Nanobody substitutions against a Diabrotica peptidoglycan-recognition protein

The site on this Diabrotica peptidoglycan-recognition protein poses a mixed chemical problem. Its loops present backbone groups and small polar side chains beside greasy patches, with both acidic and basic residues nearby. A nanobody must cover the nonpolar surface without stranding polar groups that would otherwise bond to water. All structures and effects here come from a predictive model, and real binding may differ.

Target sequence: MIDSRYLWTVCIVLTLFYQTNCECPKIYNRFEWSARKAITSKQLMENPPPYVVVHQSEFGSCFSVQNCSKLVRRIQAYHIDHNGLNDVKFNFLIGGDGTIYEGRGYGIHGAHAMSYNTRSLGVCLLGNFKDVNPPDVQLKALKDFLSCAAADNRITADYHLIGHRQVDKTECPGERLQTVIEKWTHFESNPPDSSQNKLY

Starting nanobody: QVQLVESGGGLVQPGGSLRLSCVDSRSILSLYDANWYRQAPGKERELVAALALTGFEFYADSVKGRFTISRDNAKNTVYLQMRDLKPEDTAVYYCNLEEYGTGRRLPWGQGTQVTVSS

Computed backbone of the complex, before any changes:
């Protein structure tokens, strides 16, 4: 009887400890990286989205908040000013040092994968992953971000993880990053809608 | 046309030190971000250290505090000073230059073998 009271107290403390340690990774909001204001934005039609599309930037690598913030601003400016988009293409971006940046954010229609923009969260890893893996800290940040987003119903709990090349004609997210995510639990090898002839 | 030549590898005991060099015989090193990668047998090529044009240094967690990246633009050379070497550091080491703005990496050299064994 004395041991059961002690065990009960220990279980409560351990539960509270685990809950406090399960917080989502920091996301640098649009103000923190000095984003330009979006021209307009459109709410995501399928929300929480059942898909996550992984991208690479091809604009170079960055490994500090200062350099990554500059790179994200450059990418946003290119998308708005040269591509005629309303904002940066992606919902979120992740630097080579594992720092996470709010692009369009949750619940907003992306411009990153034509057939999946209405039903996915677009996540861009800053870098070129044609022939190298992303740094481990960058991959850990992606994994932790997605785990937390699913737990918070920002994406569906059973979300499907895909690379950009699976749904558009592109080399994105680069061969090495694609190969890495193909080993992850939520990876979907055969996303629907690849064929107009399939049905419907 | 651009060739990167890595050197300075070898066999070393655990706890030992090596200094790797990477010479770019044609390029102006001052225009590129410099990186060291390594590839162990059966593994993928992984980033070890990065040195931005701004001078910012980044290190993989596995080597932080033991490795130091530097460059000498006058000699067109990138260095990796490795200290307190461990068996887990055994790999072929490659330097690589990344073009600002495009993220394009220049062609890889042949690398230099580092072997850490007792």
């Amino acid at each position: 009887m004395i041991d059961s009271r002690y065990l009960w107290t220990v279980c409560i403390v351990l539960t509270l400890f685990y809950q406090t340690n399960c917080e989502c990774p920091k996301i640098y909001n649009r103000f923190e990286w000095s984003a330009r204001k979006a021209i307009t934005s459109k709410q995501l039609m399928e929300n929480p989205p059942p898909y996550v599309v992984v991208h690479q930037s091809e604009f170079g690598s960055c490994f500090s908040v200062q350099n990554c913030s500059k790179l994200v601003r450059r990418i946003q400016a290119y998308h708005i000013d040269h591509n005629g988009l309303n904002d940066v293409k992606f919902n979120f971006l992740i630097g080579g040092d594992g720092t996470i940046y709010e692009g369009r954010g949750y619940g907003i229609h992306g411009a990153h994968a034509m057939s999946y923009n209405t039903r996915s969260l677009g996540v861009c890893l800053l870098g070129n992953f044609k022939d190298v893996n992303p740094p481990d800290v960058q991959l850990k940040a992606l994994k932790d971000f997605l785990s937390c987003a699913a737990a918070d119903n920002r994406i569906t709990a059973d979300y499907h993880l895909i690379g950009h090349r699976q749904v558009d004609k592109t080399e994105c997210p680069g061969e090495r990053l694609q190969t890495v995510i193909e080993k992850w639990t939520h990876f979907e090898s055969n996303p629907p809608d690849s064929s107009q002839n399939k049905l419907y | 046309q651009v060739q990167l030549v890595e050197s300075g590898g070898g066999l070393v005991q655990p706890g030992g030190s090596l200094r790797l060099s990477c010479v770019d015989s044609r390029s102006i090193l001052s225009l590129y971000d410099a990186n060291w990668y390594r590839q162990a047998p059966g593994k993928e090529r992984e980033l070890v250290a990065a040195l931005a044009l701004t001078g910012f240094e980044f290190y993989a967690d596995s080597v932080k505090g033991r490795f130091t990246i530097s460059r000498d633009n006058a000699k067109n050379t990138v260095y990796l000073q490795m200290r307190d070497l461990k068996p887990e550091d055994t790999a072929v080491y490659y330097c690589n230059l990344e073009e600002y703005g495009t993220g394009r990496r220049l062609p890889w050299g042949q690398g230099t073998q580092v072997t850490v064994s007792s």

Numbering runs sequentially along each chain, without an antibody numbering scheme. At the start, the binder's framework and CDR2 lie against target Phe63, while CDR3 reaches target Ser61, Arg74, Asn128, Asp131 and Val132. Every substitution is in the binder, and each round is compared with the working design, the best so far.

Round 1. The substitutions are p.Phe56Val in CDR2 and p.Thr102Lys in CDR3. Phe56 rests on target Phe63 and Ser64, while Thr102 grazes target Glu58, Phe59 and Gly60. The pair is predicted to be advantageous and enters the working design. Val56 keeps only the Ser64 contact, and Lys102 forms a backbone-to-backbone hydrogen bond with target Phe59. Better seating of CDR3 may outweigh the lost aromatic contact, though neither change is tested alone.

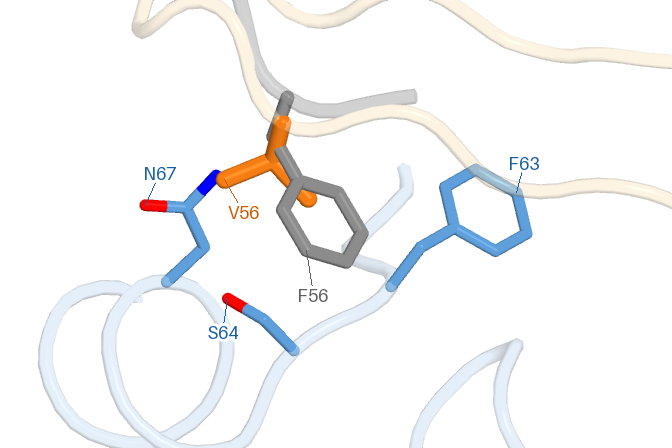
The p.Phe56Val site near target Phe63, Ser64 and Asn67, with the old side chain gray, the new one orange and target residues blue. Throughout, dashed lines are the polar contacts of just the one model drawn; the text follows the consensus of the predictions, so the two can differ.

Round 2. Next come p.Ala52Pro in CDR2, where alanine brushes target Asn67, and p.Gly101Pro in CDR3, where the glycine backbone hydrogen-bonds to target Arg74. By the model, this variant is more likely to bind, and both prolines are carried forward. Pro101 lies against Arg74 and makes a backbone-to-backbone bond with target Gly60, while Pro52 still only brushes Asn67. Binder Thr54 now bonds to Asn67 through its backbone instead of its side chain, and Val56 leaves target Ser64. Proline restricts backbone motion, so either ring may help hold its loop in a useful shape.

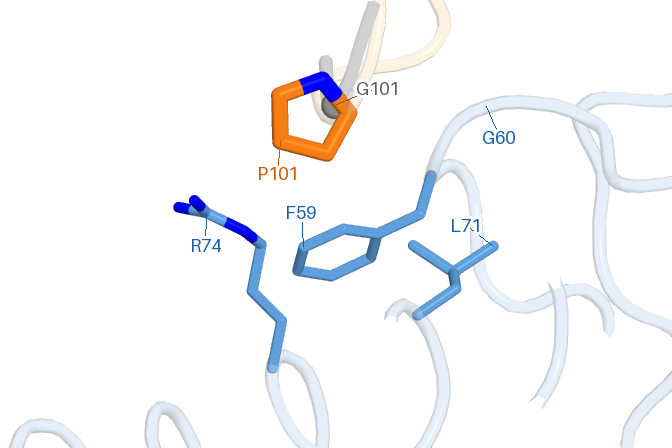
The p.Gly101Pro site with target Phe59, Gly60, Leu71 and Arg74.

Round 3. In CDR3, p.Tyr100Asp replaces a ring that skims target Gly60, Ser61, Asn67, Lys70 and Leu71, and p.Pro101Thr replaces the proline that engages target Gly60 and Arg74. The prediction is that the pair is damaging. Asp100 only grazes Gly60, and Thr101 loses both the backbone bond and the firm packing. Two polar side chains probably cover this surface less well than the rings.

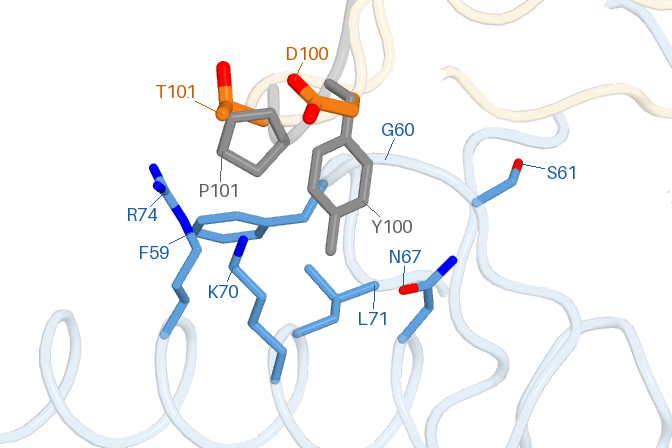
The p.Tyr100Asp and p.Pro101Thr sites with target Gly60, Ser61, Lys70, Leu71 and Arg74.

Round 4. This round combines p.Glu98Ala and p.Pro101Asn. Glu98, in CDR3, hydrogen-bonds to both the backbone and side chain of target Ser61, and Pro101 meets target Gly60 and Arg74. The variant is much less likely to bind, by the model. Ala98 has no stable partner, and Asn101 makes only glancing contacts. Farther away, binder Glu44 and Arg105 stop packing against target Arg176 and Asn128, respectively, suggesting that the loosening spreads.

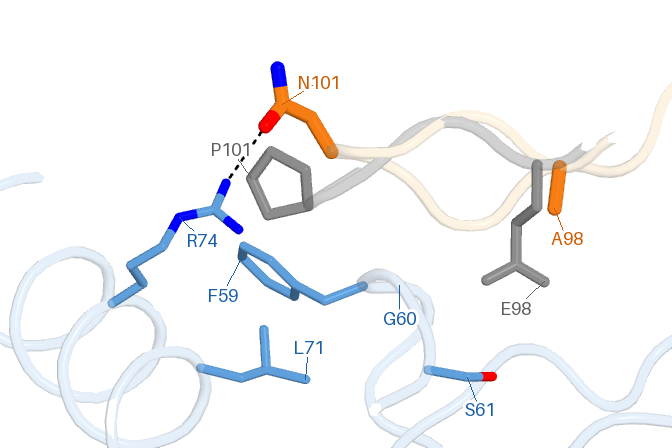
The p.Glu98Ala and p.Pro101Asn sites with target Gly60, Ser61 and Arg74.

Round 5. Two CDR3 residues change through p.Gly103Ser and p.Arg105Gly. The Gly103 backbone bonds to target Asn128. Arg105 bonds to that residue's backbone, lies against it and target Val132, and forms a salt bridge with target Asp131. Together they are predicted to be severely damaging. The model cannot place the binder reliably, so no new contacts can be read. Glycine cannot supply arginine's charge or reach, a plausible cause, though serine may contribute.

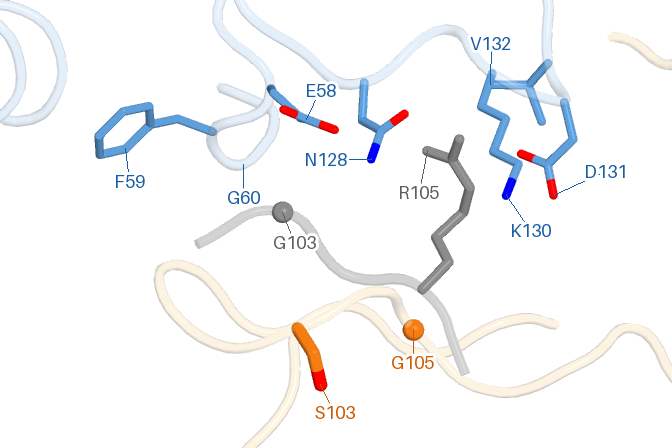
The p.Gly103Ser and p.Arg105Gly variant overlaid on the earlier pose, with target Asn128, Asp131 and Val132.

Round 6. The CDR3 substitution p.Glu99His alters a residue that just reaches target Gly60, and p.Pro101Val alters the proline against target Gly60 and Arg74. These are predicted to be tolerated, with no clear gain, so the working design stays. His99 has no lasting contact. Val101 loses the Gly60 bond but packs against Arg74 and bonds to it through the backbone. Since similarly shaped threonine did not keep that packing, a compact nonpolar side chain may suit the arginine's hydrocarbon stem.

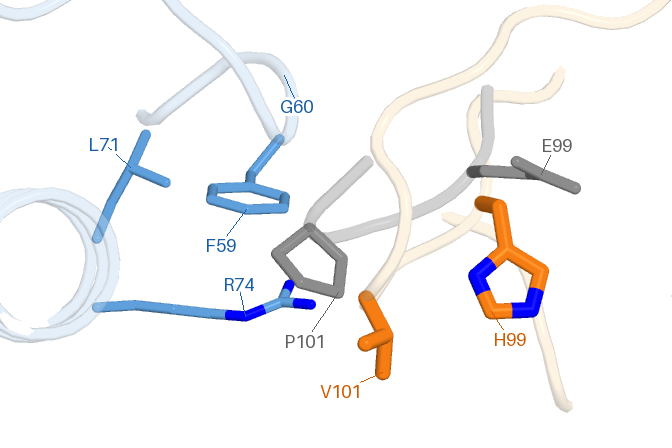
The p.Glu99His and p.Pro101Val sites with target Gly60, Leu71 and Arg74.

Round 7. Here p.Tyr100Arg replaces the ring lightly touching target Lys70, Leu71 and their neighbors, and p.Pro101Gly removes the proline at target Gly60 and Arg74. Binding becomes far less likely in the model, which finds no dependable pose. Arginine would bring positive charge near Lys70 and Arg74 just as glycine frees the loop. The starting design has a pose with Gly101, so glycine alone seems an incomplete explanation.

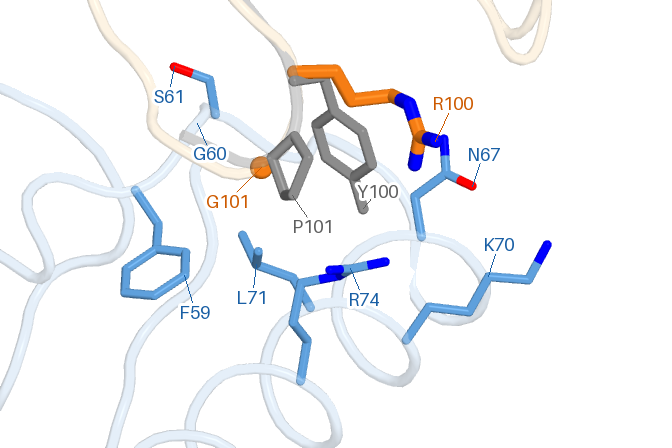
The p.Tyr100Arg and p.Pro101Gly variant overlaid on the earlier pose, with target Gly60, Lys70, Leu71 and Arg74.

Round 8. The substitutions p.Thr54Val in CDR2 and p.Gly103Leu in CDR3 affect residues whose backbones bond to target Asn67 and Asn128, respectively. The predicted effect is strongly damaging. Val54 keeps its bond. Leu103 instead bonds backbone to backbone with target Glu58 and presses on target Phe59, Gly60, Gly127 and Asn128. Binder Tyr100 gains packing and a hydrogen bond at target Arg74, but Pro101 loses its packing there, and Glu98 loses its bond to the target Ser61 backbone. The added bulk may shift CDR3, with new contacts failing to repay those lost.

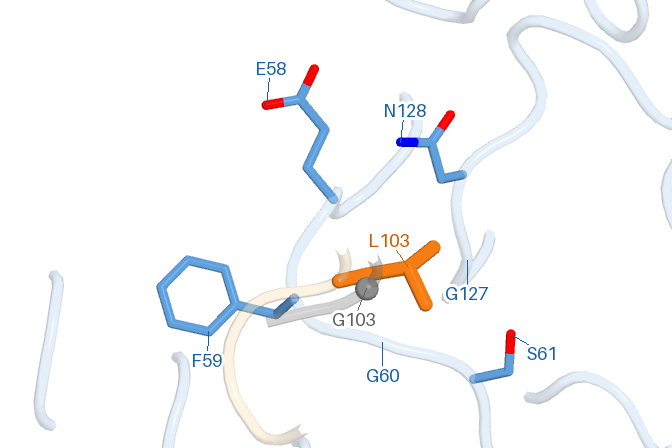
The p.Gly103Leu site with target Glu58, Phe59, Gly60, Gly127 and Asn128.

Round 9. With p.Phe58Asn and p.Tyr100Ala, two aromatic rings are replaced. Phe58, in CDR2, lies against target Phe63, Asp97 and Val137, and Tyr100 skims target Gly60, Ser61, Asn67, Lys70 and Leu71. The model rates this variant much less likely to bind and leaves its position unresolved. Both replacements offer less nonpolar surface, which may leave too little to seat the binder.

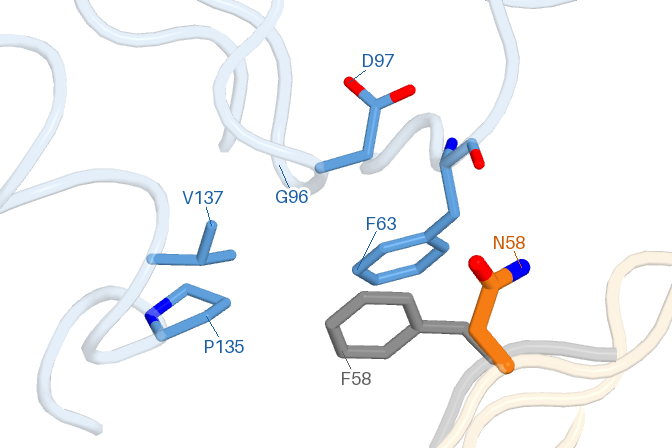
The p.Phe58Asn variant overlaid on the earlier pose, with target Phe63, Asp97 and Val137.

Round 10. In CDR1, p.Asp33Glu lengthens a side chain that grazes target Ser61, while in CDR2, p.Pro52Thr replaces the proline brushing target Asn67. This combination is predicted to be highly damaging. Both new residues make only faint contacts, Glu33 with Ser61 and Thr52 with target Phe63 and Asn67. Binder Thr54 returns to a side-chain bond with Asn67, and Glu98 loses its bond to the Ser61 side chain. The longer acid may disturb Glu98, but these small shifts do not fully explain so large a loss.

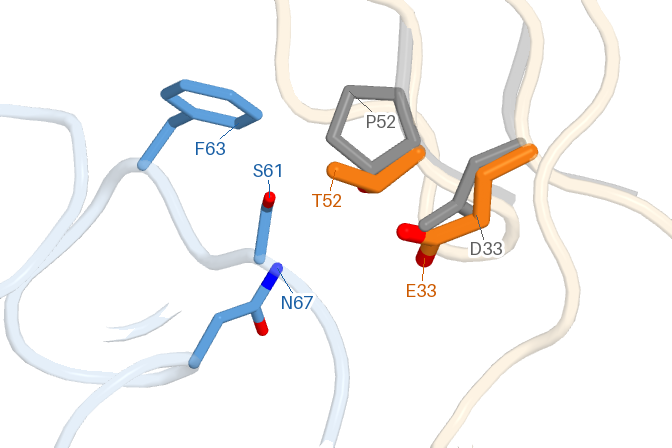
The p.Asp33Glu and p.Pro52Thr sites with target Ser61, Phe63 and Asn67.

Round 11. A hydroxyl is added by p.Phe58Tyr to the ring against target Phe63, Asp97 and Val137, and p.Arg105Glu reverses the charge paired with target Asp131. The variant is far less likely to bind, by the model, and has no trustworthy pose. Repulsion between Glu105 and Asp131 is a reasonable suspect, which leaves the effect of tyrosine itself unknown.

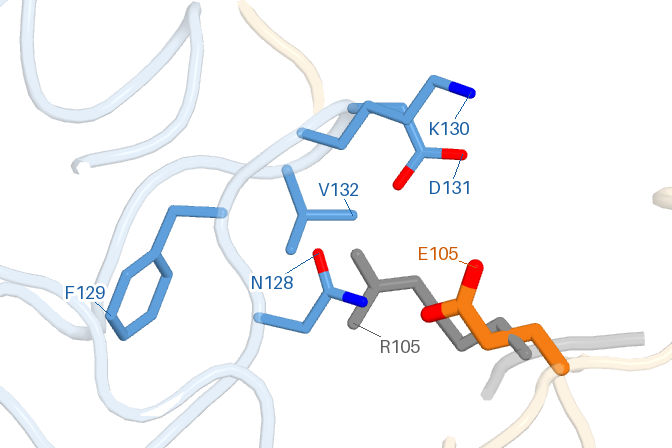
The p.Arg105Glu variant overlaid on the earlier pose, with target Asn128, Asp131 and Val132.

Round 12. Valine enters twice, through p.Phe58Val at the contact with target Phe63, Asp97 and Val137, and p.Gly103Val at the backbone bond to target Asn128. Heavy damage is predicted, with no settled placement of the binder. Valine may be too short to replace the ring, while its branching could restrict a turn that glycine makes easily.

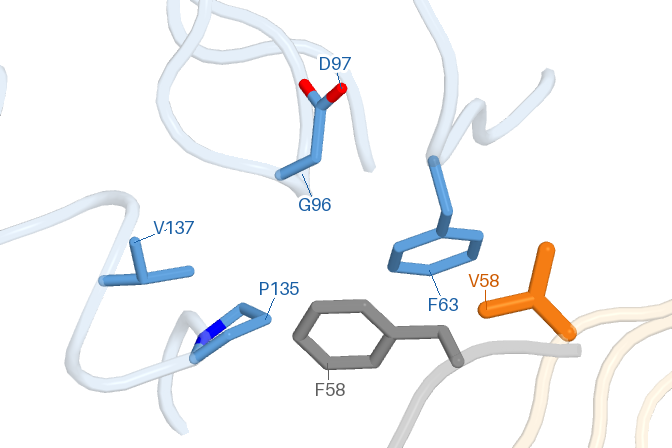
The p.Phe58Val site with target Phe63, Asp97 and Val137.

Round 13. The pair p.Gly103Asn and p.Arg105Ser changes both residues that bond to target Asn128, including the partner of target Asp131. The modelled likelihood of binding falls sharply, and the pose is uncertain. Both newcomers can form hydrogen bonds, but serine lacks arginine's length and charge, and asparagine may alter the turn.

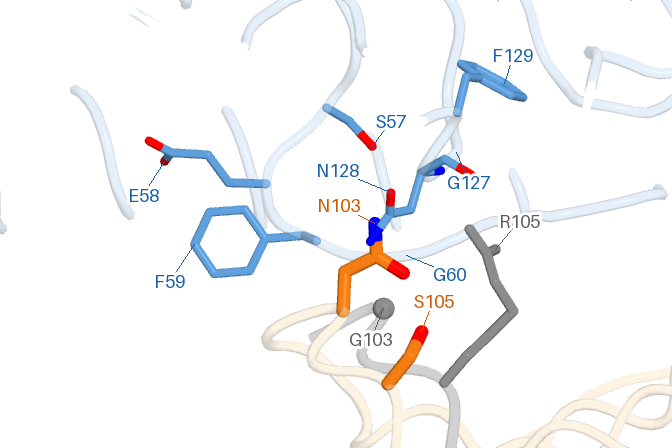
The p.Gly103Asn and p.Arg105Ser sites with target Glu58, Phe59, Gly127 and Asn128.

Round 14. Here p.Glu98Asp shortens the acid bonded to target Ser61, and p.Arg105Glu replaces the base paired with target Asp131. The substitutions are predicted to be very damaging, and no credible pose emerges. Aspartate may fall short of Ser61, although the charge reversal shared with round 11 could be enough to explain the result.

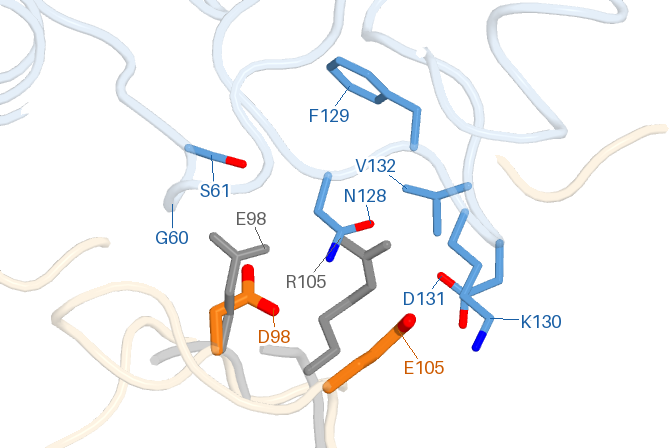
The p.Glu98Asp and p.Arg105Glu variant overlaid on the earlier pose, with target Ser61, Asn128 and Asp131.

Round 15. The substitutions p.Glu98Pro and p.Gly103His replace the residues bonded to target Ser61 and Asn128, respectively. By the model, the variant is less likely to bind. Pro98 makes no persistent contact, His103 rests on target Phe59, and binder Pro101 loses its hold on target Gly60 and Arg74. However, binder Glu99 now bonds to the Gly60 and Ser61 backbones, Phe58 gains target Pro135, and Glu46 no longer sits near the like charge of target Asp136. This rearrangement may explain why the loss is milder than in other variants at positions 98 and 103.

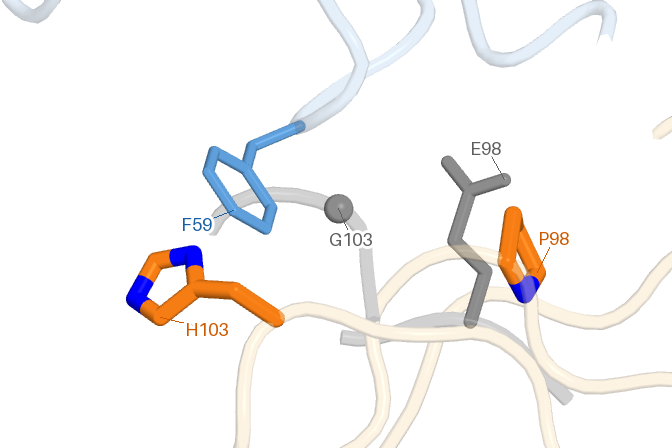
The p.Glu98Pro and p.Gly103His sites with target Phe59, the earlier binder overlaid on the new pose.

Round 16. With p.Phe58Trp, the ring against target Phe63, Asp97 and Val137 grows, while p.Arg105Asn puts a short amide in place of the arginine at target Asn128, Asp131 and Val132. The model predicts severe damage and cannot orient the binder with confidence. Asparagine cannot form the salt bridge, and tryptophan may crowd its patch, but their effects are not separable.

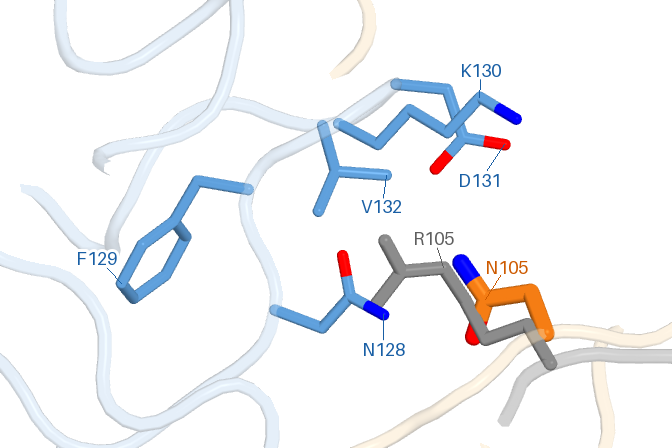
The p.Arg105Asn variant overlaid on the earlier pose, with target Asn128, Asp131 and Val132.

Round 17. This round pairs p.Glu98Thr, at the bonds to target Ser61, with p.Gly103Tyr, at the backbone bond to target Asn128. Predicted binding is much less likely, with no reliable pose to inspect. Threonine probably lacks the reach for Ser61, and tyrosine's bulk may displace the loop.

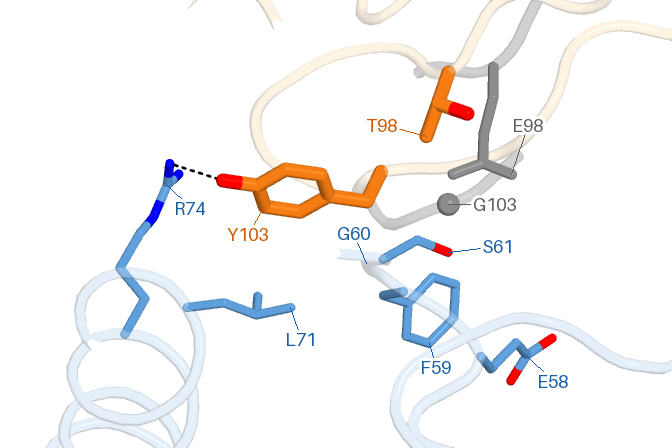
The p.Glu98Thr and p.Gly103Tyr sites with target Phe59, Gly60 and Ser61.

Round 18. The substitution p.Glu98Gln keeps the length of the side chain bonded to target Ser61 but removes its charge, and p.Gly103Tyr again replaces the glycine at target Asn128. The pair is predicted to be strongly damaging, and the binder's placement remains doubtful. Because restoring length at position 98 brings no rescue, either the charge matters or the shared tyrosine dominates.

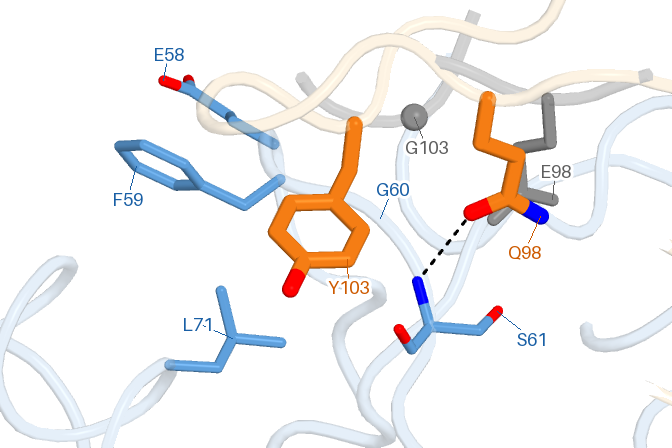
The p.Glu98Gln and p.Gly103Tyr sites with target Phe59, Gly60 and Ser61.

The best design overall is the one from round 2, carrying p.Ala52Pro, p.Phe56Val, p.Gly101Pro and p.Thr102Lys. It is predicted to be more likely to bind than the start, with moderate confidence in its interface.

Final nanobody: QVQLVESGGGLVQPGGSLRLSCVDSRSILSLYDANWYRQAPGKERELVAALPLTGVEFYADSVKGRFTISRDNAKNTVYLQMRDLKPEDTAVYYCNLEEYPKGRRLPWGQGTQVTVSS

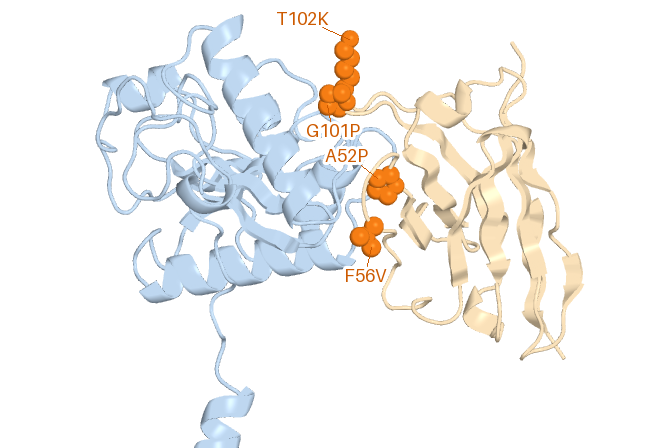
The whole final complex, with the target pale blue, the binder pale orange and side chains that differ from the start as orange spheres.

The predictions favor a CDR3 that meets the target's loops precisely, although paired substitutions make each preference an inference. Binder Glu98 supplies a long acid for target Ser61, Gly103 a backbone bond to target Asn128 without added bulk, and Arg105 a long, positive partner for target Asp131. Position 101 suits a compact nonpolar residue against target Arg74, either proline or valine. Tyr100 appears worth keeping despite its light contacts, as do Asp33 and Pro52, which were replaced only together.

Around that loop, the modelled interface rests on binder Leu47, Ala50 and Phe58 covering target Phe63, with phenylalanine the favored residue at position 58. Binder Tyr37 and Trp108 cover target Val132, and Glu44 pairs with target Arg176, though these framework residues are never varied. The predictions argue against any added side chain at 103, short or acidic residues at 105, polar ones at 101, and extra contacts gained by displacing the existing hydrogen bonds.